# An antibody Fv against a Spirosoma WYL domain-containing protein

The binder covered a surface of a WYL domain-containing protein from Spirosoma that comprised a helical face near the N-terminus, neighbouring strands and C-terminal loops. All structures and binding outcomes here were computational predictions, and none was measured.

Target sequence: MMENSTLQKSLFFTIESAILDQRVIQINVQGAWRTLEPYQLGLSRQGSRKLTLYGYCRDRACVSRTNSRWQFFEIDQISRIELTTYSFLPHVSYSEQADLLHPVFFWVPTSVKACK

Starting Fv: VH: EVQLVQSGGGLVKPGGSLRLSCAASGITFRVHESSWVRQAPGKGLEWVSVILKNGNTNYADSVKGRFTISRDNSKNTLYLQMNSLRAEDTAVYYCARKYFDEEEGETKFYWGQGTLVTVSS VL: DIQMTQSPSSLSASVGDRVTITCRASQSVFLNLNWYQQKPGKAPKLLIYAEYILMSGVPSRFSGSGSETEFTLTISSLHPDDFATYYCQQRDEYFRYTFGQGTKVEIK

Predicted starting complex, target first:
Amino acid sequence: MMENSTLQKSLFFTIESAILDQRVIQINVQGAWRTLEPYQLGLSRQGSRKLTLYGYCRDRACVSRTNSRWQFFEIDQISRIELTTYSFLPHVSYSEQADLLHPVFFWVPTSVKACK
Amino acid sequence: EVQLVQSGGGLVKPGGSLRLSCAASGITFRVHESSWVRQAPGKGLEWVSVILKNGNTNYADSVKGRFTISRDNSKNTLYLQMNSLRAEDTAVYYCARKYFDEEEGETKFYWGQGTLVTVSS
Amino acid sequence: DIQMTQSPSSLSASVGDRVTITCRASQSVFLNLNWYQQKPGKAPKLLIYAEYILMSGVPSRFSGSGSETEFTLTISSLHPDDFATYYCQQRDEYFRYTFGQGTKVEIK
Repeated sequence: MMENSTLQKSLFFTIESAILDQRVIQINVQGAWRTLEPYQLGLSRQGSRKLTLYGYCRDRACVSRTNSRWQFFEIDQISRIELTTYSFLPHVSYSEQADLLHPVFFWVPTSVKACK
Repeated sequence: EVQLVQSGGGLVKPGGSLRLSCAASGITFRVHESSWVRQAPGKGLEWVSVILKNGNTNYADSVKGRFTISRDNSKNTLYLQMNSLRAEDTAVYYCARKYFDEEEGETKFYWGQGTLVTVSS
Repeated sequence: DIQMTQSPSSLSASVGDRVTITCRASQSVFLNLNWYQQKPGKAPKLLIYAEYILMSGVPSRFSGSGSETEFTLTISSLHPDDFATYYCQQRDEYFRYTFGQGTKVEIK
């Protein structure tokens, strides 16, 4: 679980807000800055079950290993976050049914799950 | 200083209607979620309804079809329209609002002072 | 809906005691679990958000722990200001909420 520090609280709340408001963020991971459209915060489906951010990375460097701009970042590896003034519209390649995290706590509100 | 000021409660007969209001001051426009929570005399808290930033709503089963949550963002005011009131709806009703404080990097939660609704013959 | 069951329903304790309140969910709940304090005649106050995040201005003697179906609010050393009723609350994937029935902490 994430530590209950001022940085970890701010990280959690800023990610939550950015997802809900569809705002572009900048995150620092292992000393490198990434510009990210954040889509989901949830637990990885793998046995690690770490709190994980799923998003679309705008930087050229993001495609070097996976040939995909869709990236996963364990939030305990994020050392800094900045909320930008830029917004995004969901990419056509994003699907709410592509539920790669389970459970998903926050997600870009392109639609809301049906009411019971 | 953020304040939520509630109004619109009172005594009403079964089958009647009331509209509760919850006016916010000191809050900027980035409200992510607003809700109503009620508490019958001597009882615990019961969630009633929510309205999300995108306008989507949900309701407790006990009030679905009778209550409607809404808001007027230009007035920073949240509403609960209560129709077909029953004795079991008697409670103190609280509004609650969740917003993100960009300057502090922190989500804040604010509650109104509570409004008593009494449904009695 | 997910049912939340708190235990105990009430307890008596002295200043300085360690107090533990448990909340059990009928289905798995992940991070969408909050803890509230309420004093008579007052609105609830959020203490713990998302299972473990201590809200600003809440004393460090309060902590939240647990996961999935079992969650615990702990007060490490009870203060006079802590005599109140405590509620857990969960949110599901449809943004429907349920509270536990509450735990009243009284002076012994």

Binder residues carry H: or L: for the heavy or light chain, while target residues have no prefix. Numbering runs sequentially along each chain and follows no antibody scheme. Each variant was compared with the parent, meaning the best design up to that point.

## The strands and the helical face

The first variant, L:Leu31Ser + L:Arg91Tyr, was predicted to bind much worse. In the parent, L:Leu31 of CDR-L1 rested on Leu51 and Phe105, and L:Arg91 of CDR-L3 hydrogen-bonded to the Phe105 backbone. Serine offers less nonpolar surface, and tyrosine cannot reproduce arginine's hydrogen-bonding geometry. The variant could not be placed reliably on the target, so its contacts were unknown. The starting design remained the parent.

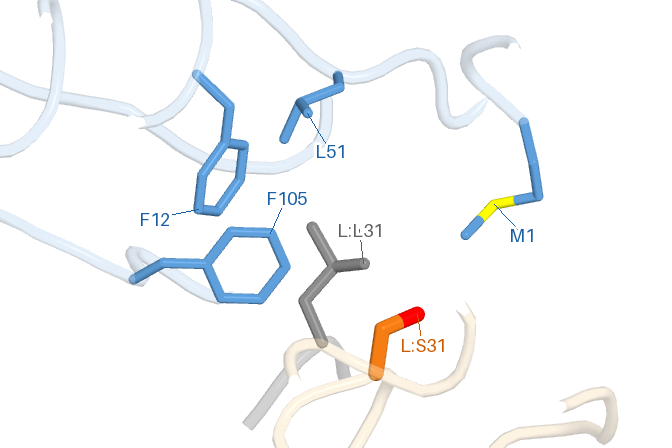
L:Leu31Ser laid onto the parent's pose near Leu51 and Phe105, with the old side chain gray, the new one orange and target residues blue. Here and below, any dashes link polar atoms that lie close in one sampled model; a bond that most other predictions lack is treated as absent in the text.

With H:Phe100Leu + L:Tyr52Phe, predicted affinity was lower. H:Phe100 in CDR-H3 had covered Phe13, Thr14, Ser17 and Leu83; the smaller leucine kept the helical contacts but fell short of Leu83. In CDR-L2, L:Phe52 still touched Met2 but lacked the tyrosine's backbone hydrogen bond to Asn4. L:Glu93 also lost its salt bridge to Lys113. Any of these losses may have contributed, and neither change was kept.

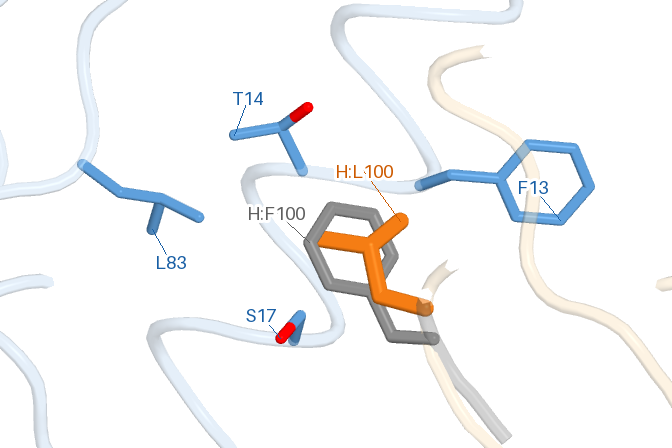
H:Phe100Leu beside Phe13, Thr14, Ser17 and Leu83.

H:Phe100Asn + H:Glu106Phe, both in CDR-H3, was predicted to be severely damaging. The pair replaced a ring lying across the helix with a small polar amide, and put a bulky ring where glutamate had leaned on Phe13. No dependable pose emerged, and the variant was dropped. Both variants that replaced H:Phe100 had fared poorly, suggesting a preference for a large hydrophobe, although neither tested it alone.

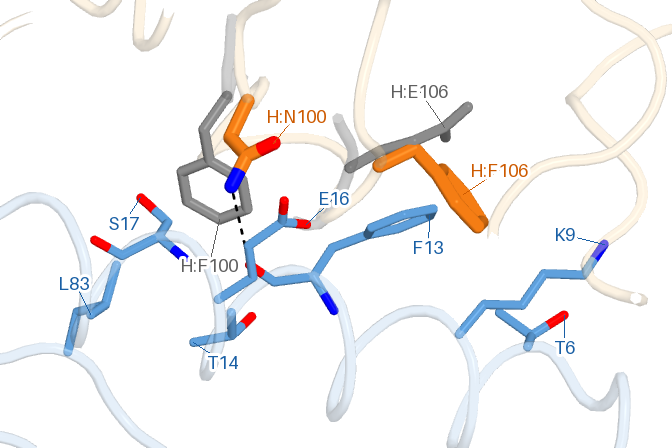
H:Phe100Asn + H:Glu106Phe near Lys9, Phe13, Ser17 and Leu83.

H:Thr107Ser + L:Phe30Val was predicted to bind better. In CDR-H3, serine preserved threonine's contact with Phe13, and neighbouring H:Glu106 gained a salt bridge to Lys9. In CDR-L1, valine kept Pro103 and Phe105 but gave up Leu43. Smaller side chains may have let the loops settle more comfortably, though their separate effects were unresolved. This variant became the parent.

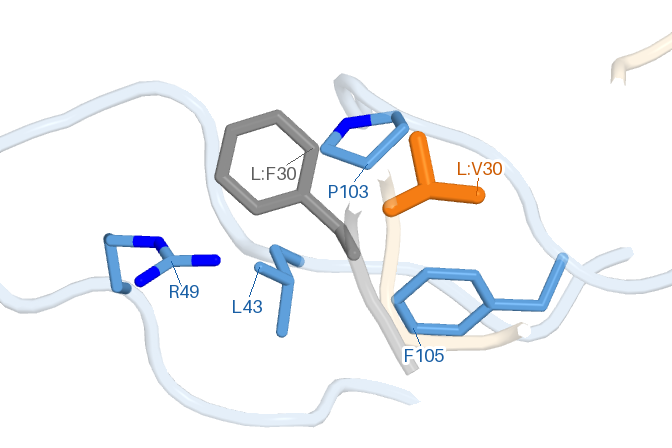
L:Phe30Val among Leu43, Pro103 and Phe105.

## Around Phe12, Phe13 and Trp107

L:Tyr49Lys + L:Phe95Tyr was predicted to destabilize the complex greatly. The framework residue L:Tyr49 had lain against Phe12 and Phe13 while hydrogen-bonding to Glu16, whereas L:Phe95 in CDR-L3 only grazed Trp107. Lysine could complement Glu16 but lacks a flat face for the aromatic rings, a plausible cost. With no trustworthy pose to check this against, the cause stayed uncertain. The parent was retained.

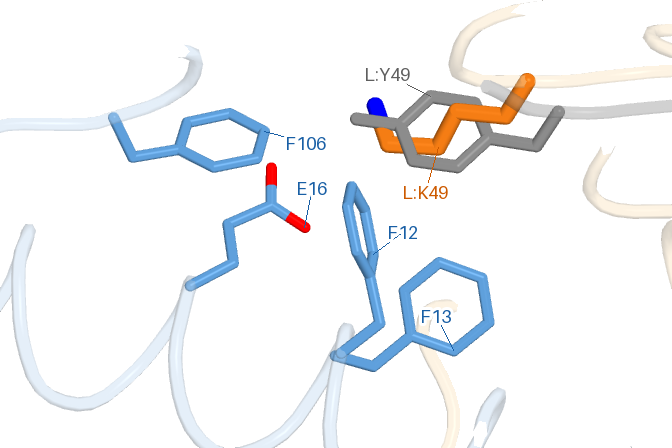
L:Tyr49Lys near Phe12, Phe13, Glu16 and Phe106.

Predicted binding improved with L:Val29Ile + L:Glu93Arg. Position L:29 in CDR-L1 made no persistent target contact as either residue. In CDR-L3, glutamate had only brushed Trp107 and Lys113, but arginine lay against Trp107, and L:Leu31 gained contacts with Pro103 and Trp107. Arginine's long chain and flat, positive tip suit an indole ring, although an indirect effect of isoleucine on the loop was also possible. Both changes were carried forward.

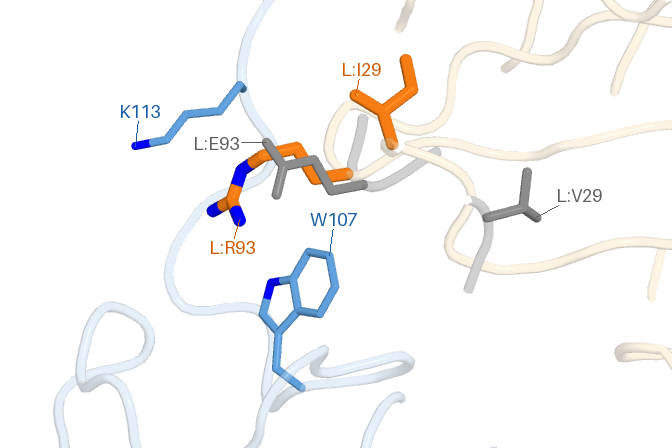
L:Val29Ile + L:Glu93Arg, shown with Trp107 and Lys113.

For H:Leu52Ser + H:Ser107Thr, predicted affinity was far lower. Position H:52 in CDR-H2 had no lasting target contact before or after, and the restored threonine touched Phe13 as serine had. Across the interface, L:Leu31 shifted from Pro103 and Trp107 to Phe105. These contacts did little to explain so large a drop; the leucine may have supported the binder's own loop structure. The pair was discarded.

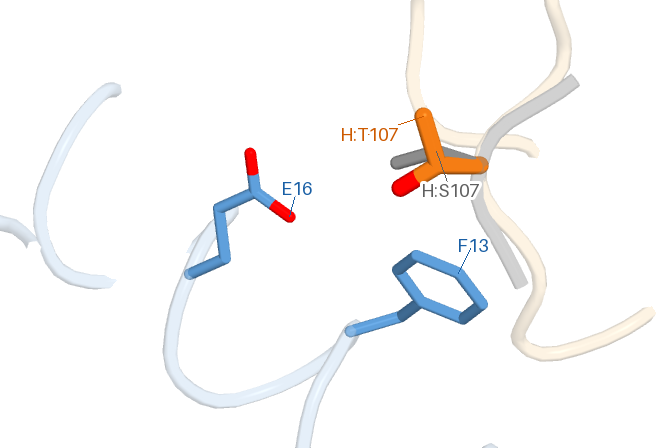
H:Ser107Thr beside Phe13 and Glu16.

L:Tyr49Lys + L:Ile53Gln was predicted to bind worse. Lysine formed a salt bridge with Glu16 and still met Phe12 and Phe106, but lost tyrosine's contact with Phe13. In CDR-L2, glutamine kept isoleucine's contacts with Lys9, Phe12 and Phe13 and added a hydrogen bond to Asn4, while L:Ser56 lost its bond to Lys9. The new polar interactions apparently did not repay the loss of nonpolar surface over this aromatic patch, and the parent stood.

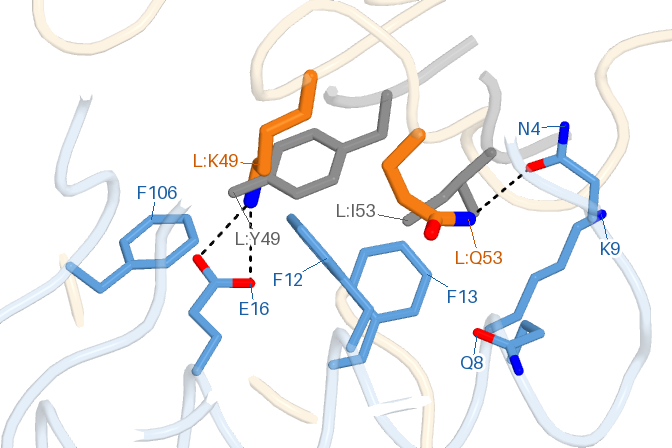
L:Tyr49Lys + L:Ile53Gln around Asn4, Phe12, Phe13 and Glu16.

## Around Asp21, Leu51 and Pro103

H:Lys53His + L:Tyr52Phe was predicted to be advantageous. In CDR-H2, histidine traded lysine's salt bridge with Asp21 for packing against Leu20 and a hydrogen bond to its backbone. L:Tyr52 had held no stable contact in this parent, whereas phenylalanine settled against Leu43 and Leu51, a greasy site where lacking a hydroxyl could help. The same change had not reached those leucines alongside H:Phe100Leu, so its effect probably depended on context. This variant became the parent.

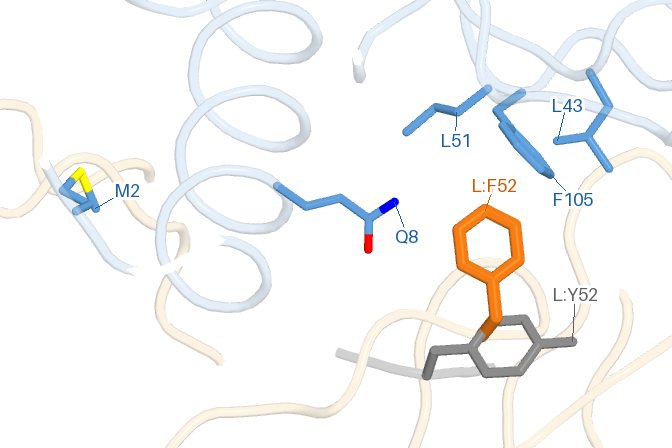
L:Tyr52Phe with Leu43, Leu51 and Phe105.

H:Arg30Lys + L:Leu31Ser left predicted binding essentially unchanged. In CDR-H1, lysine maintained arginine's packing and salt bridge with Asp21, suggesting that either positive side chain could serve. Serine gave up leucine's packing on Pro103 and Trp107 and merely skimmed Pro103, Val104 and Phe105, while L:Glu68 gained a hydrogen bond to His102. The parent was kept.

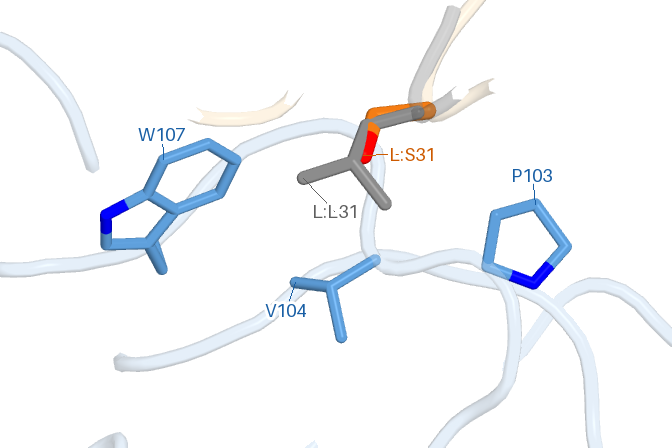
L:Leu31Ser near Pro103, Val104 and Trp107.

L:Leu31Ser + L:Glu51Ile was predicted to be tolerated, with no clear gain or loss. Serine again made only glancing contacts. In CDR-L2, isoleucine exchanged glutamate's salt bridge with Arg49 for packing on Phe105, and the L:Val30 backbone bonded to that of Val104, so gains may have offset losses. Neither change was adopted. Tolerance of serine in both variants cast suspicion on L:Arg91Tyr in the first one, although that had a different parent.

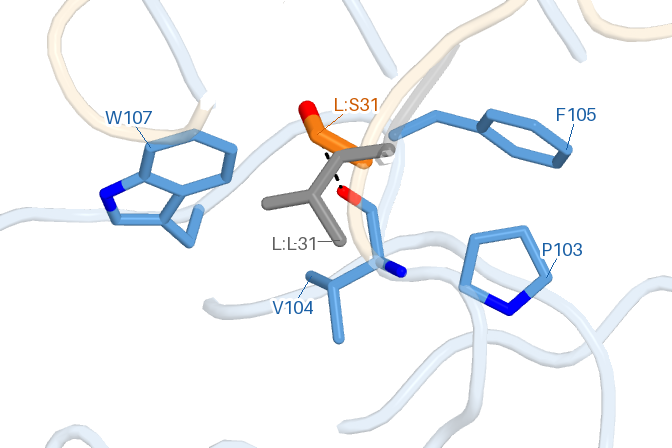
L:Leu31Ser alongside Pro103, Val104, Phe105 and Trp107.

Predicted binding was reduced by L:Val30Glu + L:Leu31Ser. Valine had touched Pro103 lightly, and leucine had covered Pro103 and Trp107. Both new residues hydrogen-bonded to the Val104 backbone, glutamate through its own main chain, while L:Gly66 lost a bond to Arg49. Since serine had been tolerated in this parent, glutamate was the likelier liability, perhaps because its charge found no partner on a nonpolar stretch. The variant was set aside.

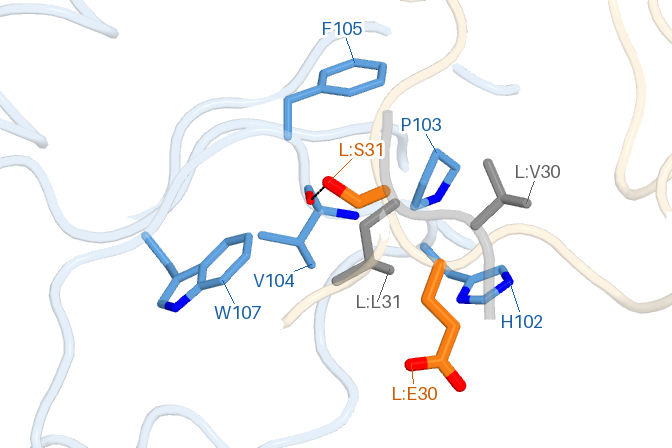
L:Val30Glu + L:Leu31Ser along the target segment from His102 to Trp107.

## CDR-L2 and the helix

H:His32Asn + L:Phe52Val was predicted to destabilize the complex. H:His32 in CDR-H1 had nestled against Ser17, Leu20 and Asp21 and hydrogen-bonded to Asp21; asparagine scarcely reached Leu20. L:Val52 left Leu43 and Leu51 for Met2 and a backbone bond to Asn4, and the salt bridge from H:Glu106 to Lys9 disappeared. Both smaller residues seemed to fill their sites less well, and the parent was unchanged.

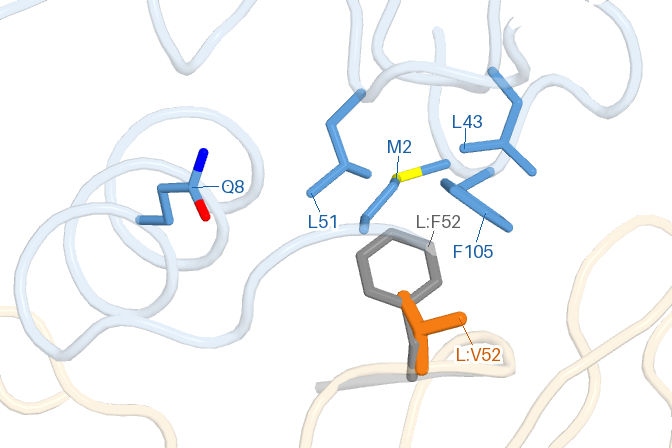
L:Phe52Val with Met2, Leu43 and Leu51.

L:Phe52Tyr + L:Met55Gln, both in CDR-L2, was predicted to bind far worse. Tyrosine likewise abandoned the leucines for Met2 and Asn4, and glutamine made only faint contact with Phe13, where methionine had packed. H:Phe109 also lost Phe13, H:Glu106 lost its salt bridge, and L:Leu31 lost Trp107. Adding polarity at two nonpolar sites plausibly disturbed the wider interface. Neither change was kept.

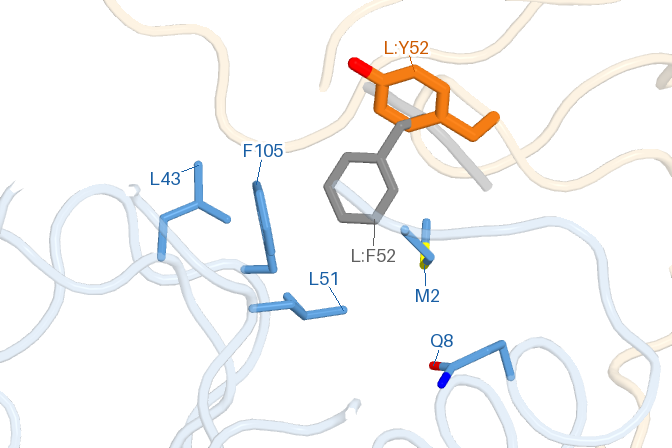
L:Phe52Tyr with Met2, Leu43 and Leu51.

## What the target wants from a binder

The best design was the parent established by H:Lys53His + L:Tyr52Phe, which also carried H:Thr107Ser + L:Phe30Val and L:Val29Ile + L:Glu93Arg. It had a confidently modelled interface and was predicted to bind far better than the start.

Final Fv: VH: EVQLVQSGGGLVKPGGSLRLSCAASGITFRVHESSWVRQAPGKGLEWVSVILHNGNTNYADSVKGRFTISRDNSKNTLYLQMNSLRAEDTAVYYCARKYFDEEEGESKFYWGQGTLVTVSS VL: DIQMTQSPSSLSASVGDRVTITCRASQSIVLNLNWYQQKPGKAPKLLIYAEFILMSGVPSRFSGSGSETEFTLTISSLHPDDFATYYCQQRDRYFRYTFGQGTKVEIK

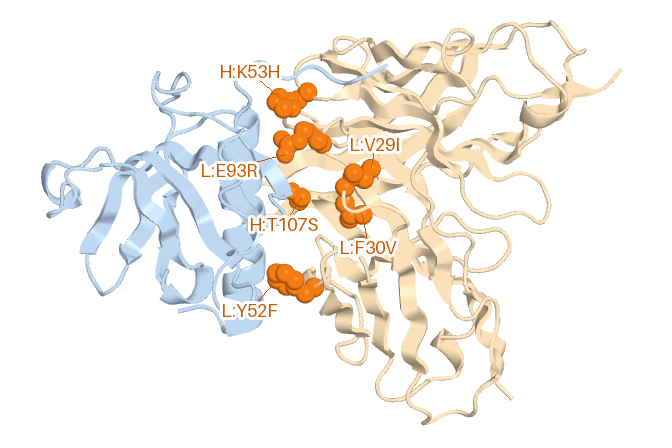
The final complex, with the target pale blue, the binder pale orange and side chains that differ from the start as orange spheres.

The predictions favored nonpolar cover for the target's Phe12 and Phe13, supplied by aromatic L:Tyr49 and H:Phe100 and by hydrophobic L:Ile53 and L:Met55, with small H:Ser107 alongside. They also favored phenylalanine at L:52 against Leu43 and Leu51, arginine at L:93 against Trp107, and histidines at H:32 and H:53 around Leu20. Because changes came in pairs, each preference remained an inference.

Around this core, the favored design placed a positive residue at H:30 for Asp21 and L:Arg91 at the Phe105 backbone. H:Lys98, H:Glu102 and H:Glu106 paired with Glu16, Arg23 and Lys9, respectively. Positions L:31 and L:51 appeared more forgiving.

The predictions argued against shrinking H:Phe100, H:His32 or L:Phe52, placing an acid at L:30, or casually replacing H:Leu52 despite its lack of target contacts. Above all, they disfavored trading nonpolar cover on Phe12 and Phe13 for polar side chains, even when that brought a new hydrogen bond or salt bridge.